A tyrosine, offering both an aromatic face and a hydroxyl, sits in a loop of our target, a nucleotidyltransferase domain-containing protein from Halomonadaceae. It shares the site with several arginines and a proline-phenylalanine pair.

The target sequence: MATDTPEPRITLHPHHRRVWVKIGDTLLADTTRAIELRERGYQLRQYIPREDVRMDLLSRSETVTQCPFKGDASYFSFGDQADVAWSYEQPLEGMEVIEVKLAFNAEFAS

The starting binder, an antibody Fv: VH: EVQLVQSGAEVKKPGASVKVSCKASGYTFTDYVVHWVRQAPGQGLEWIGGILALLDKTFYRRKFQGRVTMTADTSTSTVYMELSSLRSEDTAVYYCAREYETRGYFDYWGQGTLVTVSS VL: DVQVTQSPSSLSASVGDRVTITCRSSESVYDPEGFQLLSWYLHKPGKAPQLLIYEGSNRASGVPDRFSGSGSGTDFTLTISSLQPEDFATYYCQQGRKRPFTFGQGTKVEIK

Here is the predicted structure of the unmutated complex.
């Protein structure tokens, strides 16, 4: 009996190239240890270890959103720019590798 | 060719439970959240909750928490919604609907199941 | 919870008329990808709801060109450019940004 195993909606890949995040003239993140999340119908997303992020320049938002596959996302703001980053602090099964890492809106990352 | 086919109409007394089925076909059942939406007579559409079969993960609107149970059987590609402690205001047409990816909209709907709660 | 309010609650129009229905969300429906998680449905008695517009402005498969969606953020509009007899129905907008997913109260379009 063949197992009908469809392609996973989400796959997670160590990203070995430099990823950096800049808003205006401020470098908020710079890493070679991102986890690249690939999700059907979505842009590639880099999840950056907090030690490679200027967490001191970010403020926790009250915004929370929910993904049925990843869990609840907490949001962070930079100055008057609301909700520029998010993190899954208690991700669902299969998403453990992105736990507490930060992703940023694509317009800021390189 | 995506289809959601629901079980037939039910008549129940107050205090009873009802279990409505929704059989999915034409897509990878575990890739999509299936939701339940109802419409009481003279009312608009009301979201009840949903289930992601892949993770057996359920999401319930707060007002239904404690009375609703959603389950999935991946071997038959079928979702079930059970509503307990029925009241007359639970009289409604209940629809199952598939959420497109995680985009928060419902691209395919079941035909609806009328549940009538009367003394 | 995100509140979604439609206007008007009902309207009467003739075949061939341009019909406009508005929808206001109490919070932005943008997600981090820039998708606008606002959709429109057509619902006739005895039938399942039918998706008309997804992601603010995209017409669902098989939906005639006379239906269009516009707007951004919190303010959205469904337009029927030339009302047809089969368009007699109740129309709902719905936000999908945050749970619980919420629908507008509906707009009943009646043909004069």
């Amino acid at each position: 009996m063949a197992t009908d195993t469809p392609e996973p909606r989400i796959t997670l890949h160590p990203h070995h190239r430099r990823v950096w995040v800049k808003i205006g003239d401020t470098l908020l993140a710079d890493t070679t240890r991102a986890i690249e999340l690939r999700e059907r119908g979505y842009q590639l997303r880099q999840y950056i270890p907090r030690e490679d992020v200027r967490m001191d320049l970010l403020s926790r938002s009250e915004t929370v959103t929910q993904c049925p596959f990843k869990g609840d996302a907490s949001y962070f703001s930079f100055g008057d720019q609301a909700d520029v980053a998010w993190s899954y602090e208690q991700p669902l099964e299969g998403m453990e590798v992105i736990e507490v890492k930060l992703a940023f809106n694509a317009e800021f990352a390189s | 060719e995506v289809q959601l086919v629901q079980s037939g109409a039910e008549v129940k007394k107050p205090g009873a439970s009802v279990k409505v089925s929704c059989k999915a076909s034409g897509y990878t059942f575990t890739d999509y959240v299936v939701h339940w939406v109802r419409q009481a007579p003279g009312q608009g559409l009301e979201w009840i909750g949903g289930i992601l079969a892949l993770l057996d993960k359920t999401f319930y609107r707060r007002k239904f928490q404690g009375r609703v149970t959603m389950t999935a059987d991946t071997s038959t590609s079928t979702v079930y919604m059970e509503l307990s402690s029925l009241r007359s205001e639970d009289t409604a047409v209940y629809y199952c609907a598939r959420e497109y990816e995680t985009r928060g909209y419902f691209d395919y709907w079941g035909q609806g199941t009328l549940v009538t709660v009367s003394s | 919870d995100v509140q979604v309010t439609q206007s008007p609650s009902s309207l009467s129009a003739s075949v061939g008329d341009r019909v406009t229905i508005t929808c206001r969300s109490s919070e932005s429906v943008y997600d981090p990808e820039g998708f606008q998680l606002l959709s429109w449905y057509l619902h006739k008695p005895g039938k399942a709801p039918q998706l008309l517009i997804y992601e603010g402005s995209n017409r669902a498969s098989g939906v005639p060109d006379r239906f269009s969606g516009s707007g951004s953020g919190t303010d959205f509009t469904l337009t029927i450019s030339s009302l047809q007899p089969e368009d007699f129905a109740t129309y709902y907008c719905q936000q999908g940004r945050k749970r619980p997913f919420t629908f507008g109260q509906g707009t009943k379009v009646e043909i004069k």

Binder residues are marked HC (heavy chain) or LC (light chain), and unmarked residues are the target's. Numbering runs sequentially along each chain. All structures and binding effects here come from computation, and none is measured. Each candidate is built on, and compared with, the best design so far, called the reference.

Problem: What does HC R103->S, in CDR-H3, do to the starting design?

Solution: It ranks worse. The arginine hydrogen-bonds to the G41 backbone and to Y42, and also lies against that tyrosine. Serine is probably too short to do the same, though the candidate has no reliable modelled pose to confirm it.

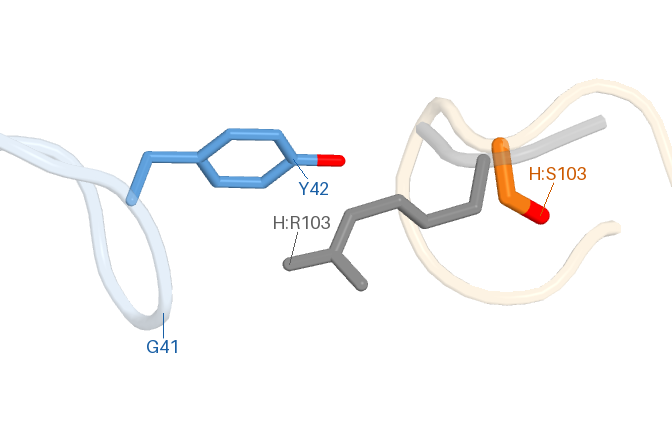
HC R103->S beside G41 and Y42, with the old side chain gray, the new one orange and target residues blue. Here and below, any dashes link polar atoms that lie close in one sampled model; the description keeps to bonds found in a majority of the models.

Problem: How does the neighbouring replacement HC T102->Y fare?

Solution: It is predicted to impair binding. The threonine links two target loops, hydrogen-bonding to Y42 while touching P68 and F69. Tyrosine cannot be placed with confidence; it keeps a hydroxyl, but its ring may be too large for this space.

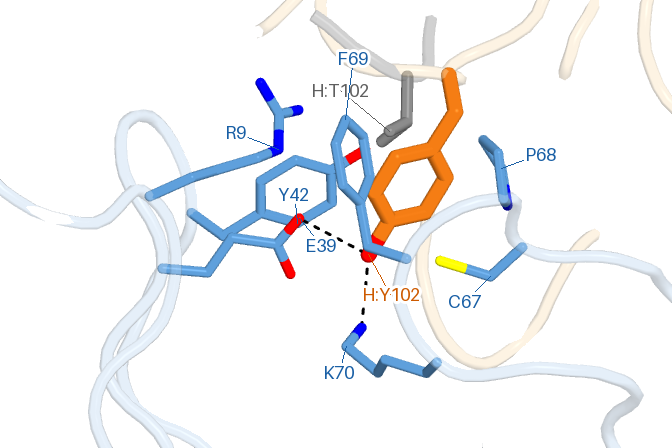
HC T102->Y with R9, E39, Y42 and the stretch from C67 to K70.

Problem: In CDR-H2, what follows from HC L52->F?

Solution: The candidate ranks lower. Leucine makes nonpolar contact with P68 and F69. Phenylalanine is also hydrophobic, so its larger, flatter shape is the likely difficulty, although its position is uncertain.

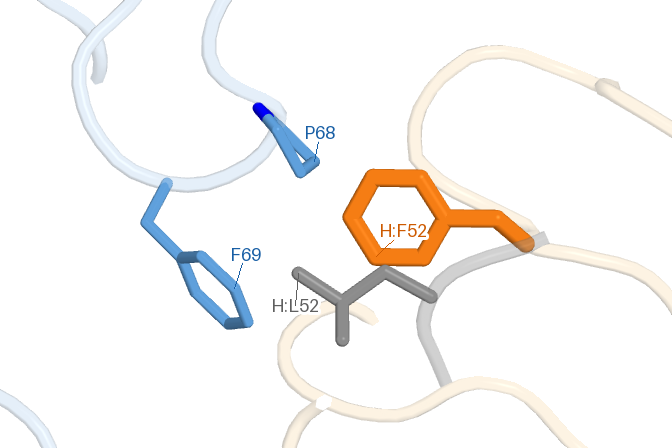
HC L52->F next to P68 and F69.

Problem: Further along CDR-H2, does HC K57->R matter?

Solution: It is predicted to improve binding and becomes the reference. Lysine only rests against L92. Arginine keeps that contact, adds hydrogen bonds to the backbone of C67 and P68, and forms a salt bridge with D72. Its branched guanidinium group can serve several acceptors at once, which plausibly explains the gain.

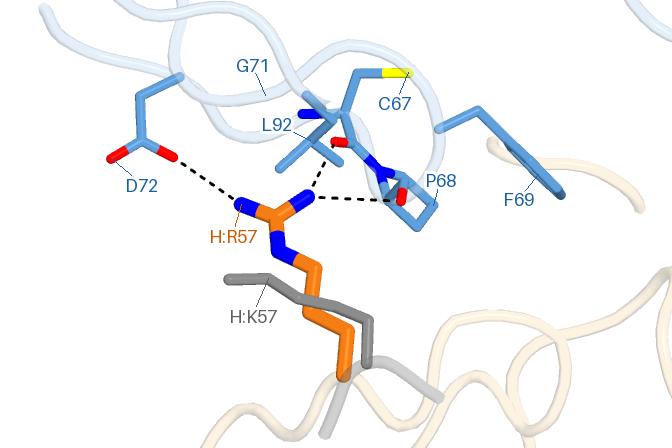
HC K57->R among C67, P68, F69, G71, D72 and L92.

Problem: What about HC L54->V/LC R97->K, in CDR-H2 and CDR-L3?

Solution: This pair ranks worse. Valine only grazes F69, which the longer leucine packs against, and lysine finds no steady partner where arginine hydrogen-bonds to Y75. Elsewhere, HC R57 loses its bonds to C67 and D72, while HC T28 gains contact with P6 and LC P32 with Y75. Reduced reach at either position could be responsible.

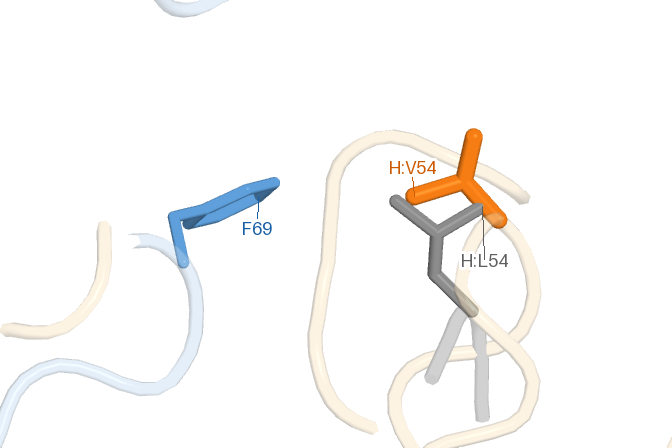
HC L54->V beside F69.

Problem: Back in CDR-H3, how does HC R103->Y compare?

Solution: It is predicted to bind far worse, and no dependable pose emerges. A ring could in principle stack on Y42, but neither tyrosine nor serine substitutes for arginine. This suggests a need for its long reach and hydrogen-bond donors at G41 and Y42.

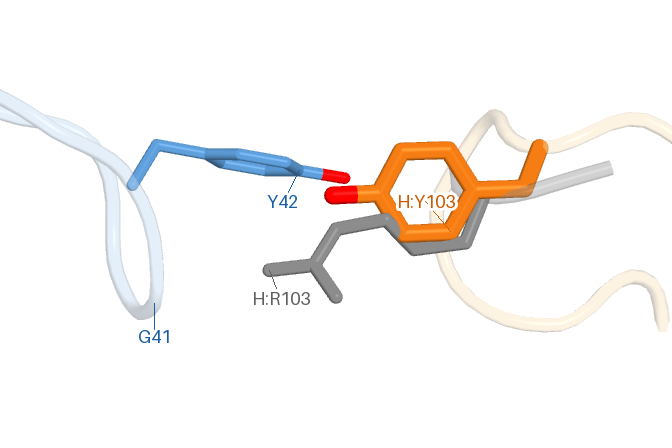
HC R103->Y with G41 and Y42.

Problem: What happens with HC L52->F/HC T102->S?

Solution: The candidate ranks far lower, with its placement unresolved. Both original residues touch P68 and F69. Serine could still hydrogen-bond to Y42, but lacks threonine's methyl group for packing. Since the phenylalanine is already unfavorable alone, serine's share is unclear.

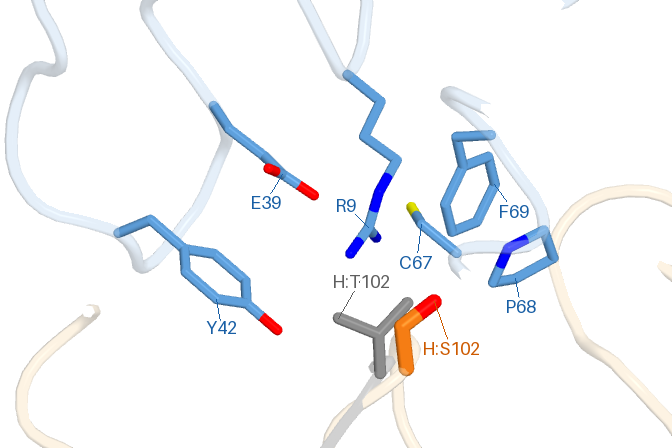
HC T102->S amid R9, E39, Y42, C67, P68 and F69.

Problem: Where does HC D31->A/LC R97->S, in CDR-H1 and CDR-L3, land?

Solution: It is predicted to be very damaging. The aspartate forms a salt bridge with R40 and, through its backbone, a hydrogen bond to R9, while LC R97 bonds to Y75. Alanine has no charge and serine little reach, so both side-chain links are presumably lost, but there is no trustworthy structure to inspect.

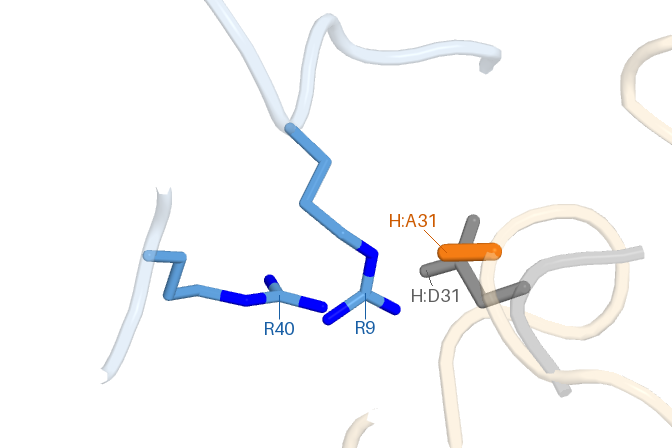
HC D31->A near R9 and R40.

Problem: What is the effect of HC R57->L in CDR-H2?

Solution: Binding is predicted to be far worse, and the pose is uncertain. Leucine might still lean on L92, but its side chain cannot bond to the C67 and P68 backbone or pair with D72. Together with the lysine comparison, this points to the value of the guanidinium group.

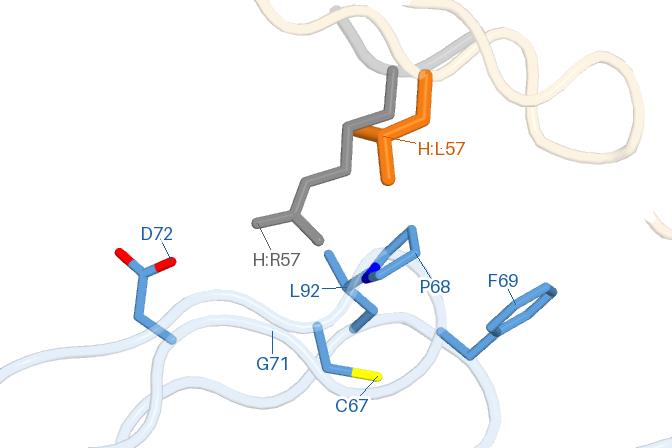
HC R57->L with C67, P68, F69, G71, D72 and L92.

Problem: How do two tyrosines, HC F59->Y/LC R97->Y, fare in CDR-H2 and CDR-L3?

Solution: They rank far worse. In the reference, HC F59 lies against P68 and LC R97 hydrogen-bonds to Y75. A hydroxyl may be unwelcome at the first, nonpolar contact, or a rigid ring at the second. Lacking a credible pose, we cannot tell which.

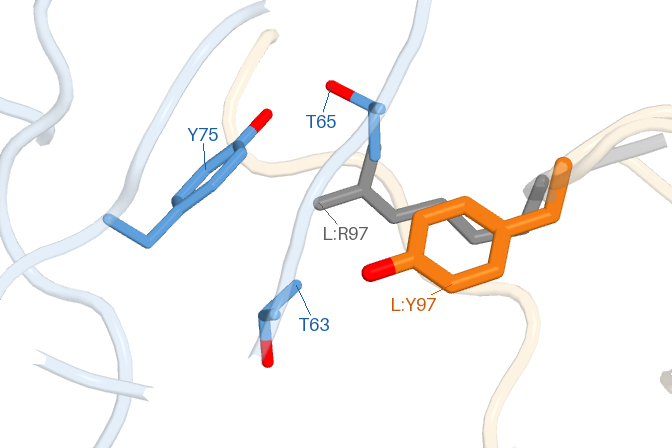
LC R97->Y beside T63, T65 and Y75.

Problem: What comes of HC E101->R/LC P32->A, in CDR-H3 and CDR-L1?

Solution: The pair is predicted to impair binding severely. The glutamate forms a salt bridge with R9, and the proline sits against W86. Reversing the charge beside R9 should turn attraction into repulsion, though the new arrangement is undetermined and the alanine may also contribute.

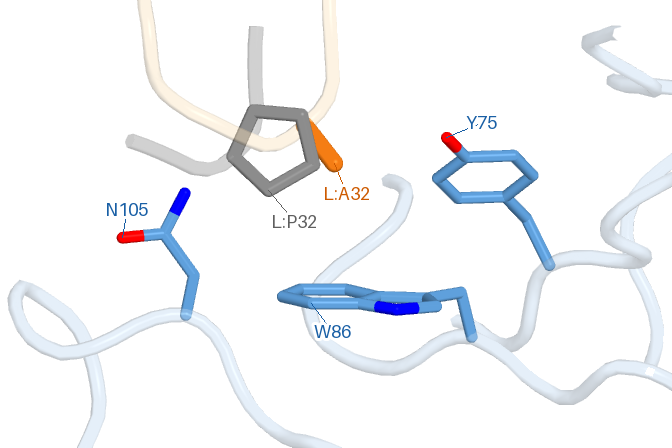
LC P32->A near Y75, W86 and N105.

Problem: And HC E101->Q/HC R103->W, both within CDR-H3?

Solution: This candidate ranks far lower and yields no convincing pose. Neutral glutamine cannot keep the salt bridge to R9, and bulky tryptophan is unlikely to reproduce arginine's bonds to G41 and Y42. That fits the other results at HC R103, without separating the two effects.

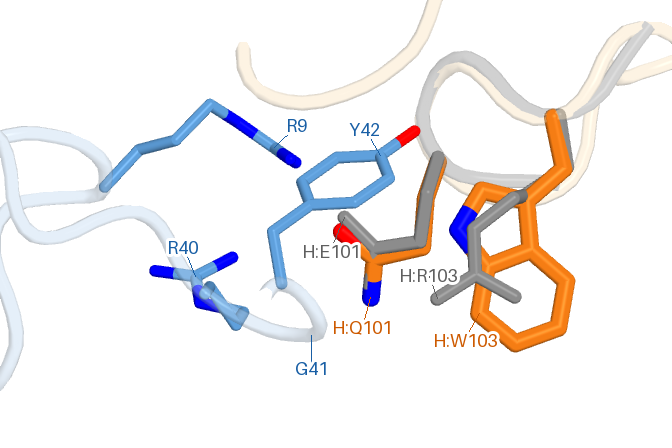
HC E101->Q/HC R103->W laid onto the earlier design's pose, with R9, R40, G41 and Y42.

Problem: What does LC E33->Y/LC R99->Y do in CDR-L1 and CDR-L3?

Solution: It ranks higher, and both replacements carry forward. LC Y33 gives up glutamate's salt bridge with R45 but packs against that arginine and keeps contact with Y42. LC Y99 touches Q66, as its predecessor does. Meanwhile LC P32 gains contact with Y75, and HC D31 loses its backbone bond to R9. Aromatic packing over Y42 and R45 may outweigh the lost charge pair, but neither tyrosine is tested alone.

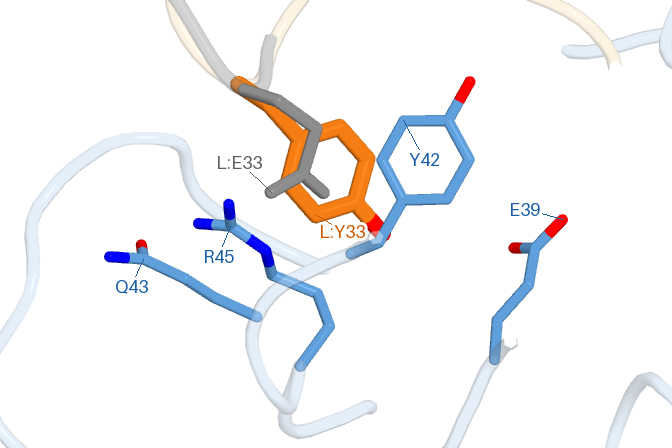
LC E33->Y with E39, Y42, Q43 and R45.

Problem: Next door in CDR-L1, how does LC P32->G compare?

Solution: It is predicted to be advantageous and joins the reference. Proline's contacts with Y75 and W86 give way to a backbone-to-backbone hydrogen bond with A106. LC Y30 now touches and hydrogen-bonds to E107, and the HC T102 backbone bonds to Y42, although LC R97 loses its bond to Y75. Glycine has the flexibility and backbone NH that proline lacks, which probably helps the loop settle against the helix holding A106 and E107.

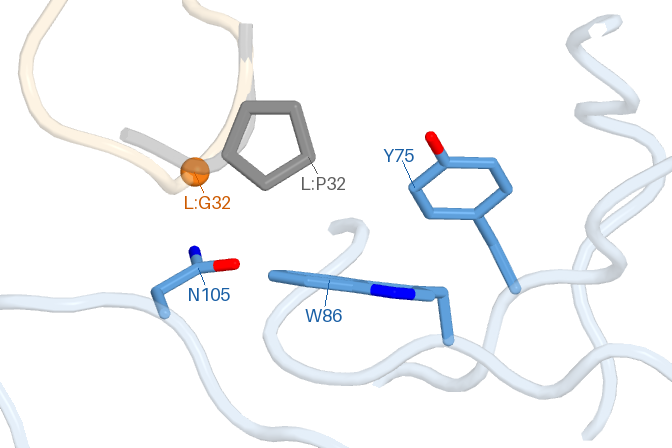
LC P32->G near Y75, W86 and N105.

Problem: Within CDR-L3, what results from LC R97->T/LC Y99->Q?

Solution: It ranks far worse. LC R97 by now forms a salt bridge with D83, whereas threonine merely brushes T65. Glutamine preserves the contact with Q66. CDR-L1 also loses its links to A106 and E107, suggesting that the two light-chain loops depend on each other.

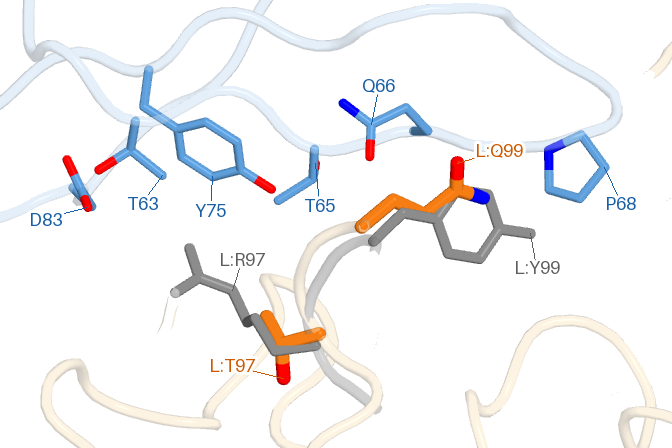
LC R97->T/LC Y99->Q with T63, T65, Q66, P68, Y75 and D83.

Problem: With the light chain remodelled, how does HC R57->L fare?

Solution: Again it is predicted to bind far worse, with no secure pose. In this reference the arginine touches L92 and bonds to the C67 and P68 backbone without the D72 salt bridge, so those backbone bonds seem to be what leucine chiefly misses.

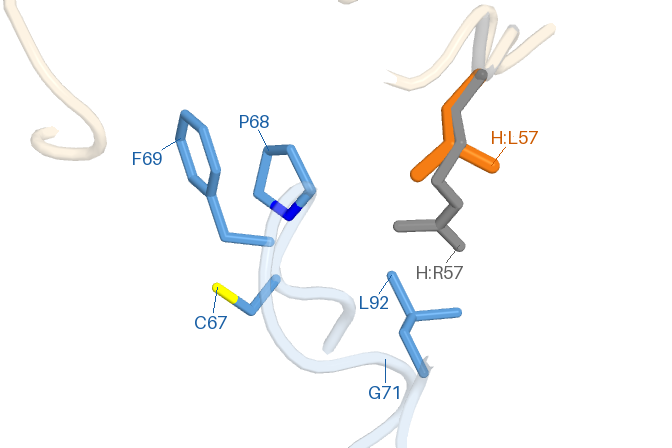
HC R57->L laid onto the earlier design's pose, with C67, P68, F69, G71 and L92.

Problem: What about the combination HC R57->L/HC T102->L?

Solution: It ranks far lower, and its geometry is unsettled. Beyond removing the arginine's bonds, it removes the threonine hydroxyl that engages Y42 and may crowd P68 and F69. Because HC R57->L alone costs so much, the second leucine's effect cannot be read here.

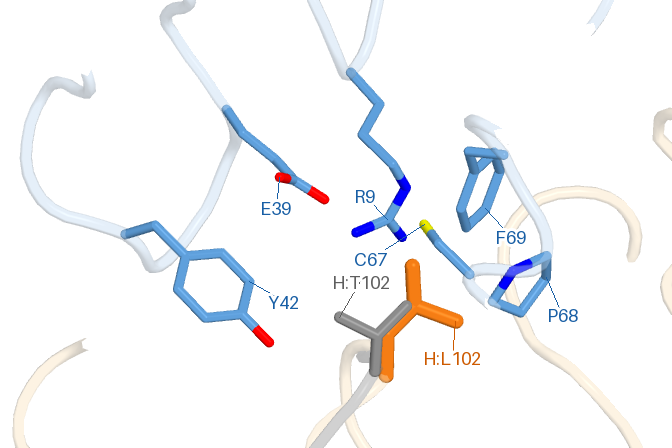
HC T102->L laid onto the earlier design's pose, with R9, E39, Y42, C67, P68 and F69.

The best design overall carries HC K57->R/LC P32->G/LC E33->Y/LC R99->Y. It ranks far better than the start, and its interface is predicted with confidence.

Its sequence: VH: EVQLVQSGAEVKKPGASVKVSCKASGYTFTDYVVHWVRQAPGQGLEWIGGILALLDRTFYRRKFQGRVTMTADTSTSTVYMELSSLRSEDTAVYYCAREYETRGYFDYWGQGTLVTVSS VL: DVQVTQSPSSLSASVGDRVTITCRSSESVYDGYGFQLLSWYLHKPGKAPQLLIYEGSNRASGVPDRFSGSGSGTDFTLTISSLQPEDFATYYCQQGRKYPFTFGQGTKVEIK

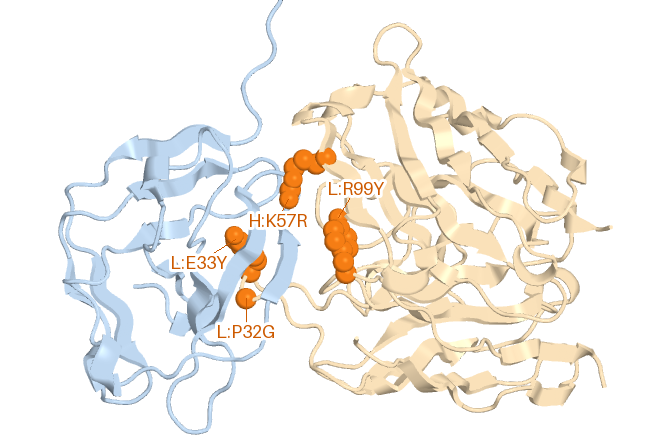
The whole final complex, with the target pale blue, the binder pale orange and side chains that differ from the start as orange spheres.

What, then, does this target want? Around P68 and F69, the predictions favor a fitted nonpolar surface from HC V33, HC L52, HC L54 and HC F59, with arginine at HC 57 bonding to the target backbone. At Y42 they favor compact, hydroxyl-bearing HC T102 and long, hydrogen-bonding HC R103. The best design also keeps complementary charges: HC D31 for R40, HC E101 for R9 and LC R97 for D83, although these positions are varied only in pairs.

On the light chain, the predictions favor glycine at LC 32, with LC Y30 reaching E107, and tyrosines at LC 33 and LC 99, taken together, against Y42, R45 and Q66. They disfavor aromatic rings at HC 52, HC 102 and HC 103, shorter side chains in place of the arginines at HC 57, HC 103 and LC 97, and combinations that remove the acids facing R9 and R40.